The target is bacterial cytidine deaminase: MQQNEEIAMKLDQALVDAAIDLLEQRFPMAEGIAAALYTDDGQILTSVVFQPEWGGGGLCAETGAICEAVKLDKRITASVCVSRLSGDGPIMILTPCGICQERLFHWGESVEVATPTAQDARRWIAKTLGEVQPYYWAKAFKE

The starting antibody Fv, numbered sequentially along its heavy (H:) and light (L:) chains, is: VH: QVQLVQSGAEVKKPGASVKVSCKASGYTFTKHAIHWVRQAPGQGLEWMGYIHPKLDKAKYNEKFKGKATMTSDTSASTAYMELSSLRSDDTAVYYCARLDKDSNSLDYWGQGTTVTVSS VL: DIVMTQSPSTLSASVGDRVTITCKASQSIINFLAWYQQKPGKAPKLLISDASILQSGVPSRFSGSGSGTEFTLTISSLQPDDFATYFCQQNLMEPFTFGQGTKLEIK

This is the structural model for those sequences.
Amino acid sequence: MQQNEEIAMKLDQALVDAAIDLLEQRFPMAEGIAAALYTDDGQILTSVVFQPEWGGGGLCAETGAICEAVKLDKRITASVCVSRLSGDGPIMILTPCGICQERLFHWGESVEVATPTAQDARRWIAKTLGEVQPYYWAKAFKE
Amino acid sequence: QVQLVQSGAEVKKPGASVKVSCKASGYTFTKHAIHWVRQAPGQGLEWMGYIHPKLDKAKYNEKFKGKATMTSDTSASTAYMELSSLRSDDTAVYYCARLDKDSNSLDYWGQGTTVTVSS
Amino acid sequence: DIVMTQSPSTLSASVGDRVTITCKASQSIINFLAWYQQKPGKAPKLLISDASILQSGVPSRFSGSGSGTEFTLTISSLQPDDFATYFCQQNLMEPFTFGQGTKLEIK
Repeated sequence: MQQNEEIAMKLDQALVDAAIDLLEQRFPMAEGIAAALYTDDGQILTSVVFQPEWGGGGLCAETGAICEAVKLDKRITASVCVSRLSGDGPIMILTPCGICQERLFHWGESVEVATPTAQDARRWIAKTLGEVQPYYWAKAFKE
Repeated sequence: QVQLVQSGAEVKKPGASVKVSCKASGYTFTKHAIHWVRQAPGQGLEWMGYIHPKLDKAKYNEKFKGKATMTSDTSASTAYMELSSLRSDDTAVYYCARLDKDSNSLDYWGQGTTVTVSS
Repeated sequence: DIVMTQSPSTLSASVGDRVTITCKASQSIINFLAWYQQKPGKAPKLLISDASILQSGVPSRFSGSGSGTEFTLTISSLQPDDFATYFCQQNLMEPFTFGQGTKLEIK
């Protein structure tokens, strides 16, 4: 077991490409959602959305990788989610939904997430959770 | 230099079939989908569907399901579209065009193939 | 299906004029819109992608703007070579529909 502690992996194009590669592999020329996350030792964990036909059992694309990081006892430092609405359409950057932001906050407000640019949803800007949740309720209790 | 060269004009009778070819050169054929667009005389452009050569997978506008069949031959760098059970309202110019991944737009077009269906 | 509606259907203008063509989508397409120019007997030519990105080799007098559901193509000083039919196309989701076209004619 190798420890790469102390160097927080920042969101970069390699992480975005990993999410895009999984989207294309699992949902070739089809609608889909995929995610890629960095651990604090530089490992990339990936997962896809779970959308069951019934009820509220759906899971965001980040969920699998989050659960894997916990299983491996590793911290998440960055997260990317990408989506395509149809076959030969554009692959877009998605800001994590509120549920996934809540889960990622477990590792603190410095976790980086990809957000789409205002003019082109295919391009990304890294933001911290603190930046995407400027009035998040837990901030009232930070020390 | 990217180029798409289509097969020549066709005159067909109602009920027949026609297969239009679109030969690509100047790029890696399997890296880009080939879209098909029709233009009836005096009319606008109508998106028909596409074929992705690497996946050998086609997607169709619902209007053309059962009418059009899109295929490719990667060894020949050629896309094909076959129209079956031709009717007079299938008379049109048919274009192939390459999807550019970076612009998500049709950046290179074939010269068009005129298909005329007359009795 | 996302319906793309262009206006006007026909536009008469003189060399040197500033002309504007509009394209409306029946639902948001974000910025995933392309503009094409077609001259009689010729294949369409891509002018603008992503609503505003000018393609290589396209004169700088062409520009595009808009997002969401409303988009414009502008020619700042019309030249003789610009008399053609213009089409918008949305490329967010299948079917990747075109507008009905705008014919730009010499006045």

Every structure and effect on binding described here comes from computation, not experiment.

## Mutant 1

Problem: If L:E94L were built, would it bind better than the starting baseline?

Solution: Probably not; it is predicted to fall far short. In CDR-L3, L:E94 contacts target S86 and hydrogen-bonds to the backbone of G87 and D88. Leucine's side chain cannot form such bonds, which may be why no reliable pose emerges.

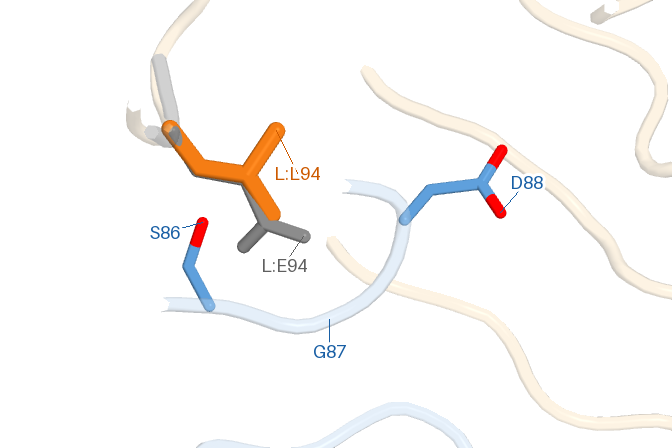
L:E94L is overlaid on the baseline pose near target S86, G87 and D88, with the old side chain gray, the new one orange and target residues blue. Dashes in these pictures mark polar contacts in a single prediction; the text goes by what most predictions agree on, which may be fewer bonds.

## Mutant 2

Problem: Is H:L55A deleterious to binding?

Solution: Yes, according to the prediction. H:L55 in CDR-H2 rests against target P28 and M29. Alanine probably cannot reach this nonpolar patch, and the antibody's placement becomes uncertain.

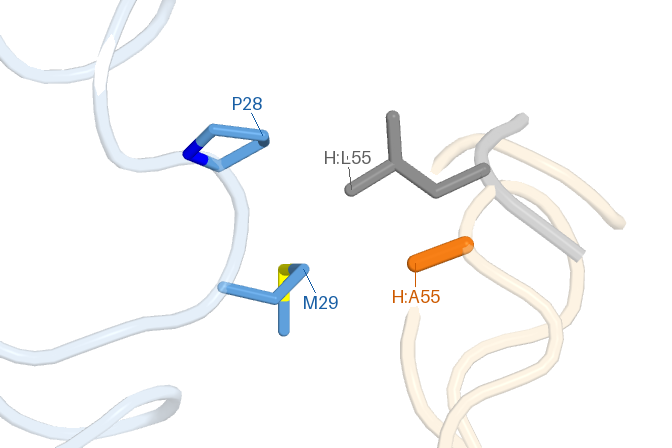
H:L55A is shown beside target P28 and M29.

## Mutant 3

Problem: Could H:H35Y cost the antibody some grip?

Solution: Yes, the modelled grip loosens. H:H35 in CDR-H1 touches and hydrogen-bonds to target D88. Tyrosine yields no dependable pose, perhaps because its larger ring crowds the aspartate.

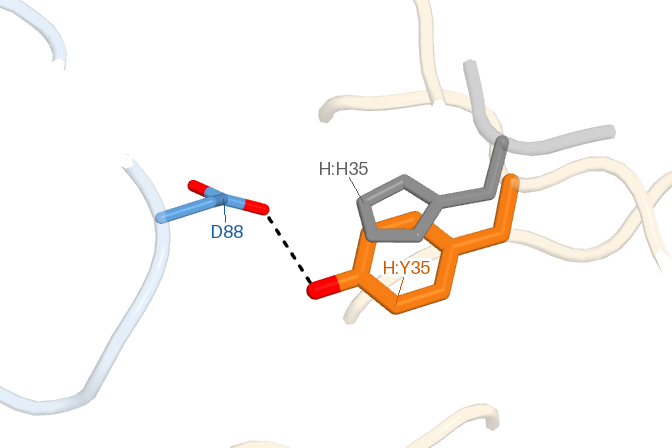
H:H35Y is shown with target D88.

## Mutant 4

Problem: What does L:N31Q do to binding?

Solution: It greatly enhances predicted binding and joins the baseline. In CDR-L1, asparagine hydrogen-bonds to the backbone of target Q119. Glutamine instead lies against D120 and bonds to it and to the A121 backbone, so the extra reach seems useful. Elsewhere, H:L99 now touches target D88, and H:N104 hydrogen-bonds to R122.

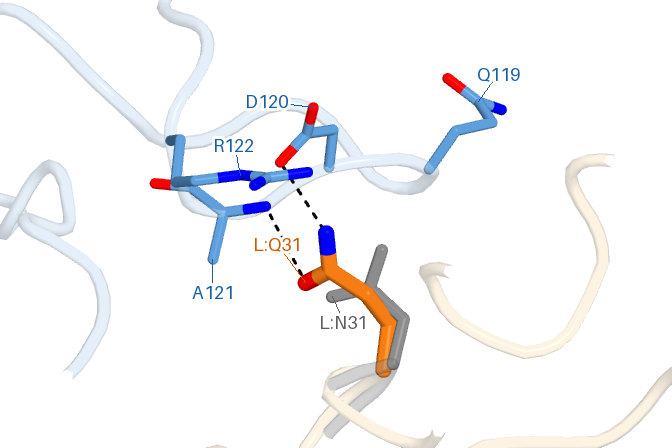
L:N31Q appears with target Q119, D120, A121 and R122.

## Mutant 5

Problem: Would L:E94T, once built, outperform the baseline?

Solution: Probably not; computed binding is far weaker. L:E94 sits against target S86 and bonds to it through its own backbone. Threonine gives no convincing pose, suggesting that a short, uncharged polar side chain cannot stand in for the acid.

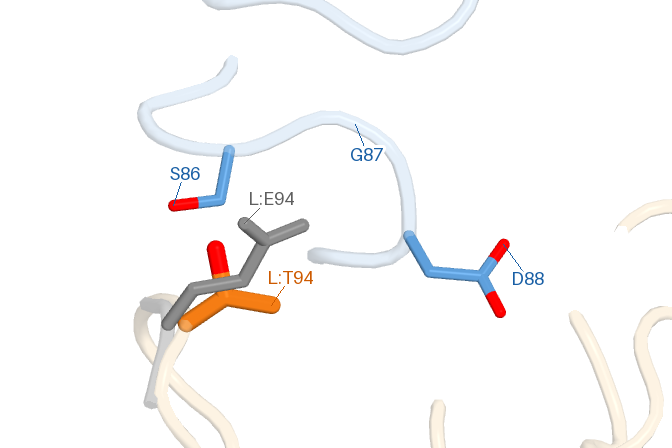
L:E94T is overlaid on the baseline pose near target S86, G87 and D88.

## Mutant 6

Problem: Does H:S103Y harm binding?

Solution: No, it is predicted to be about neutral, and the baseline stands. Serine and tyrosine at this CDR-H3 position both merely graze target R122. H:N104 gains a hydrogen bond to the target D88 backbone, without evident benefit.

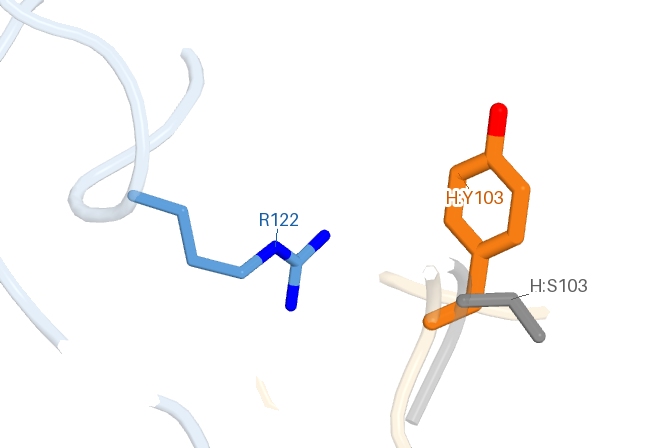
H:S103Y is shown near target R122.

## Mutant 7

Problem: Might L:M93P weaken the antibody's hold?

Solution: Yes, the predicted hold weakens sharply. L:M93 in CDR-L3 leans on target L85, whereas proline leaves the pose unresolved. It may both remove that contact and distort the backbone beside L:E94.

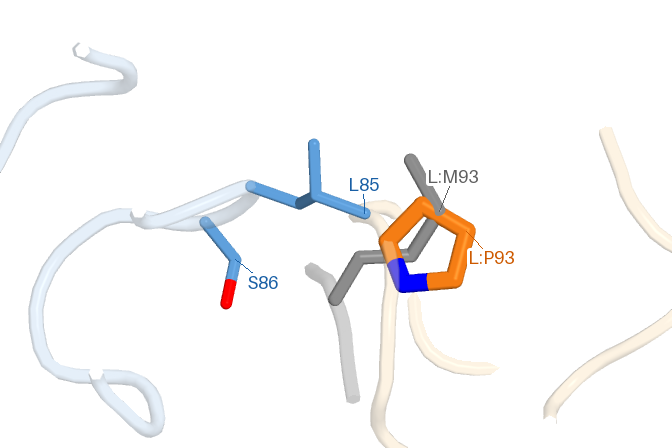
L:M93P appears beside target L85 and S86.

## Mutant 8

Problem: How does H:H35F+H:L55D affect binding?

Solution: It impairs computed binding. Phenylalanine lacks histidine's polar nitrogens and loses the hydrogen bond and packing with target D88, while L:F96 also loses contact with D88. H:D55 only brushes target M29, a poor partner for a charge, where leucine packs against it. Either mutation could contribute.

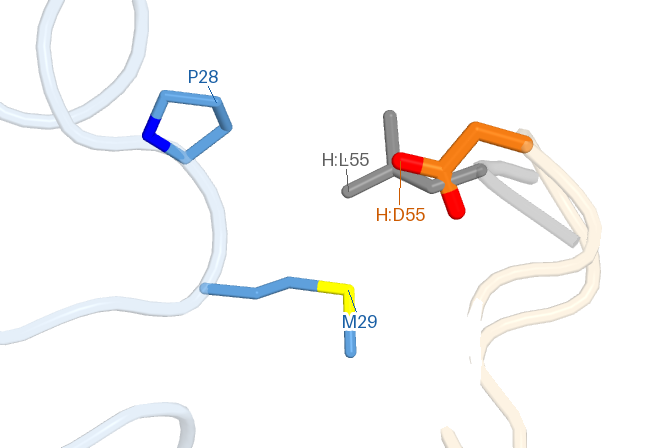
H:L55D is shown with target P28 and M29.

## Mutant 9

Problem: Assuming L:F32L were made, would it beat the baseline?

Solution: Probably not; it is expected to bind far less well. The L:F32 ring in CDR-L1 spans target P90, M92, A121 and R122. Leucine gives no trustworthy pose and is probably too small to bridge these two loops.

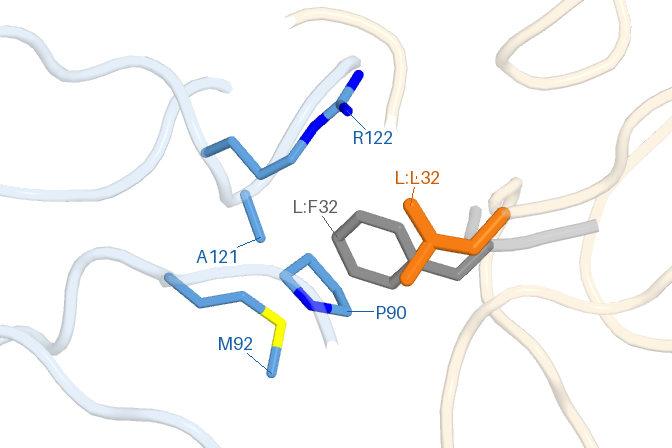
L:F32L appears among target P90, M92, A121 and R122.

## Mutant 10

Problem: Is L:N91Y+L:L92F detrimental to binding?

Solution: Yes, it is predicted to be. In CDR-L3, position L:91 skims target G89 and P90 with either residue, and L:F92 keeps leucine's contacts with target L85 and M92. L:E94 gains a bond to the target G87 backbone, but L:M93 loses L85, hinting that the added bulk shifts the loop.

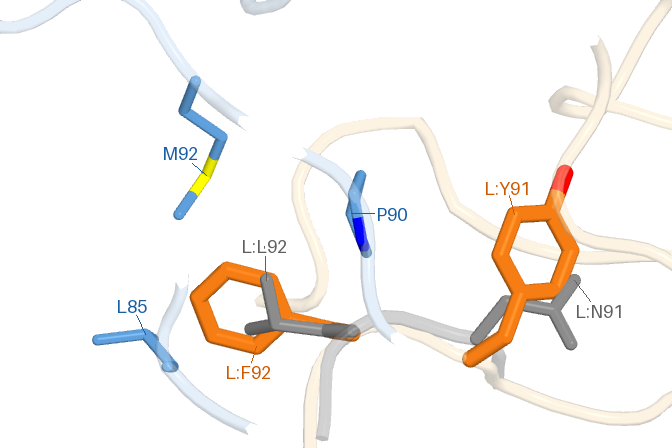
L:N91Y+L:L92F is shown with target L85, P90 and M92.

## Mutant 11

Problem: Could H:N104F loosen the antibody's grip?

Solution: Yes, the computed grip slackens. H:N104 in CDR-H3 touches target P90 and hydrogen-bonds to R122. Phenylalanine covers G89 and P90 but cannot make that bond. H:H35, L:E94 and L:F96 each lose a contact too, so the ring may disturb the surrounding fit.

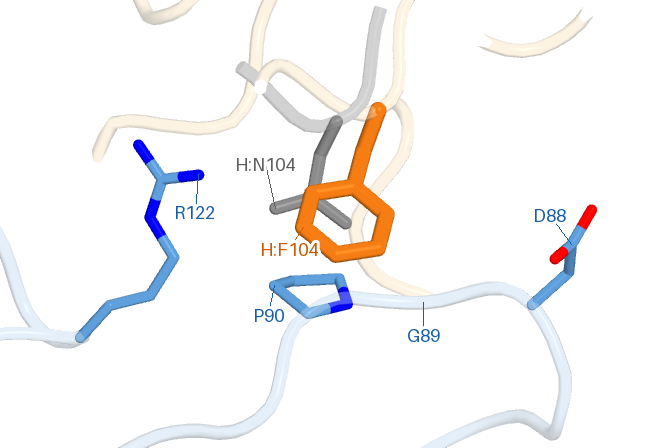
H:N104F appears with target D88, G89, P90 and R122.

## Mutant 12

Problem: What effect does H:D102E+L:E94D have on binding?

Solution: Predicted binding is essentially unchanged, and neither mutation is kept. In CDR-H3, H:E102 still bonds to target R122 through its own backbone. L:D94 retains the contacts with target S86 and adds a hydrogen bond, while H:K59 loses its bond to the target M29 backbone. Set against leucine and threonine, this suggests that L:94 needs a carboxylate more than a particular length.

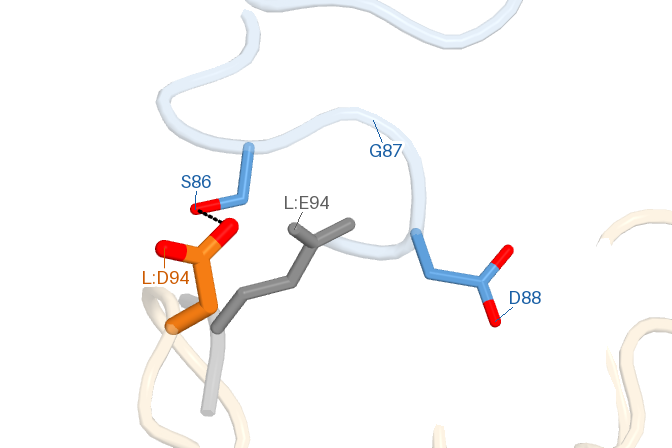
L:E94D is shown beside target S86, G87 and D88.

## Mutant 13

Problem: If built, would L:L92M+L:F96R bind better than the baseline?

Solution: Probably not; it is predicted to fall short. In CDR-L3, L:M92 keeps target L85 but loses target M92. L:R96 trades packing on target D88 and G89 for a salt bridge to D88 and a bond to its backbone. L:E94 switches its hydrogen bonding from target S86 to G87, and H:H35 and H:N104 each lose a contact. The new charge pair apparently cannot offset the combined losses.

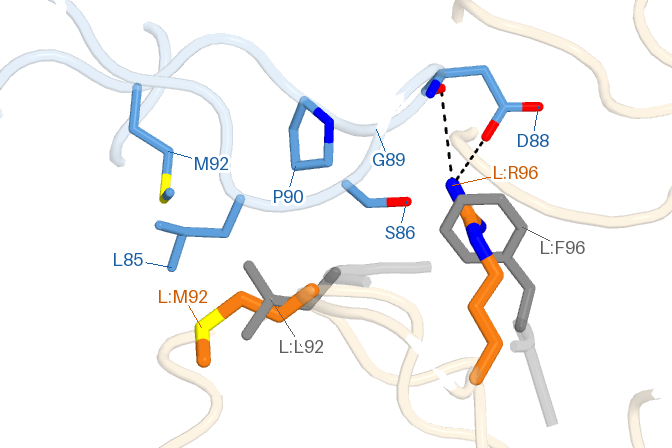
L:L92M+L:F96R appears with target L85, D88, G89 and M92.

## Mutant 14

Problem: Is H:H52K deleterious to binding?

Solution: No, it is predicted to be advantageous and enters the baseline. Histidine at this CDR-H2 position touches only target M29. Lysine keeps that contact, hydrogen-bonds to the P28 and G87 backbones, and lies against D88, forming a salt bridge. Its long, positive side chain seems to link two target loops, despite the like charge of nearby target R84.

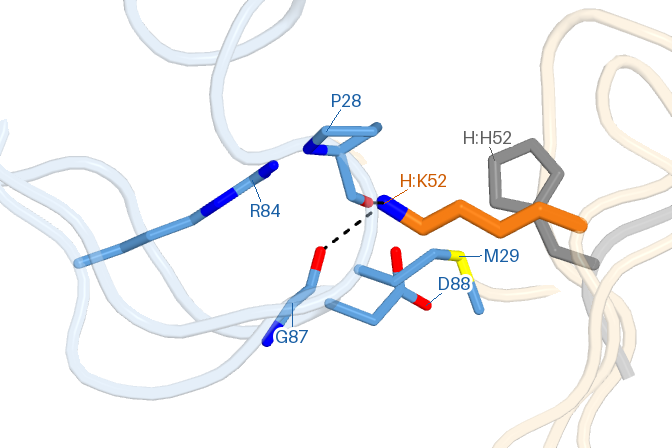
H:H52K is shown among target P28, M29, R84, G87 and D88.

## Mutant 15

Problem: Could H:A33N+L:N91Y cost the antibody some of its hold?

Solution: No, the modelled hold tightens, and both mutations are carried forward. In CDR-H1, alanine scarcely reaches target D88, whereas H:N33 presses against it and forms a hydrogen bond. L:Y91 still only skims target G89 and P90. H:K59, H:S103 and L:Q31 gain contacts, while H:Y50 loses its bond to the target D88 backbone and H:L55 its packing on M29. The asparagine bond is a plausible cause, but neither mutation is tested alone.

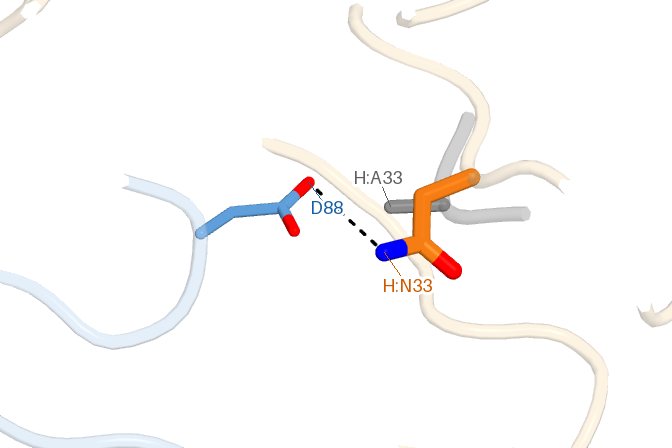
H:A33N appears beside target D88.

## Mutant 16

Problem: What does L:D50Q do to binding?

Solution: It leaves predicted binding about the same, so the baseline keeps aspartate. L:D50 in CDR-L2 forms a salt bridge with target R122 but lies near the negative D120. Glutamine hydrogen-bonds to R122 instead, and H:S103 loses its backbone bond to that residue. Reduced repulsion may balance the lost attraction.

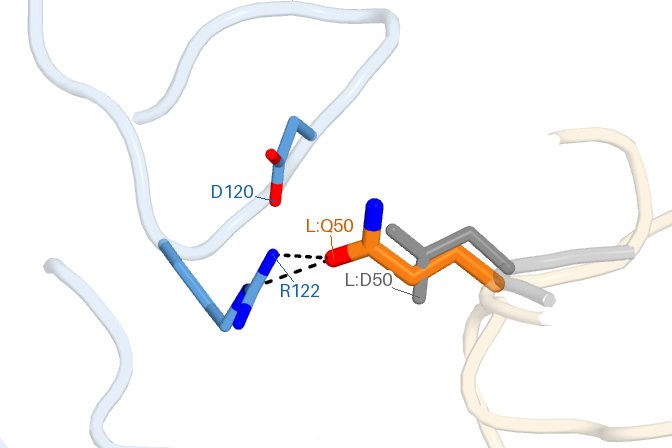
L:D50Q is shown with target D120 and R122.

## What the target wants

The best design overall carries L:N31Q+H:H52K+H:A33N+L:N91Y and is predicted to bind far better than the start: VH: QVQLVQSGAEVKKPGASVKVSCKASGYTFTKHNIHWVRQAPGQGLEWMGYIKPKLDKAKYNEKFKGKATMTSDTSASTAYMELSSLRSDDTAVYYCARLDKDSNSLDYWGQGTTVTVSS VL: DIVMTQSPSTLSASVGDRVTITCKASQSIIQFLAWYQQKPGKAPKLLISDASILQSGVPSRFSGSGSGTEFTLTISSLQPDDFATYFCQQYLMEPFTFGQGTKLEIK

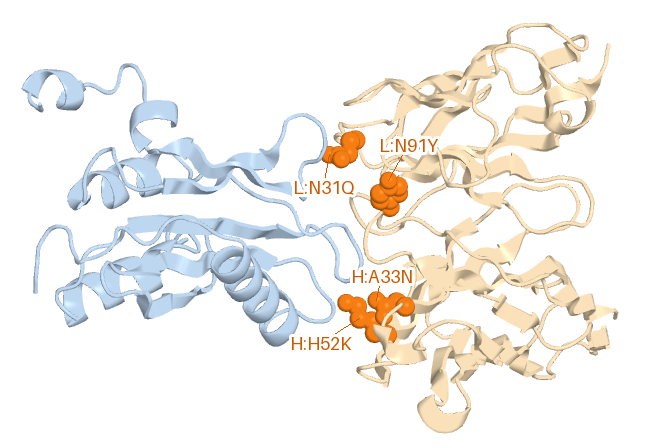
The final complex shows the target in pale blue, the antibody in pale orange and the side chains that differ from the start as orange spheres.

The predictions favor surrounding target D88 with hydrogen-bond donors: histidine at H:35, lysine at H:52 and, less certainly, asparagine at H:33. Along target Q119 to R122, they favor amides of suitable reach, with glutamine at L:31 and asparagine at H:104. They also prefer an acidic L:94 beside target S86, an aromatic L:32 across target P90 and R122, and nonpolar packing from L:L92, L:M93 and L:F96, though L:92 and L:96 change only in paired mutants.

H:103, L:50 and H:102 appear to tolerate the substitutions tried. The predictions argue against uncharged residues at L:94, proline at L:93, smaller side chains at L:32 or H:55, and bulky rings in place of the polar contacts at H:35 and H:104.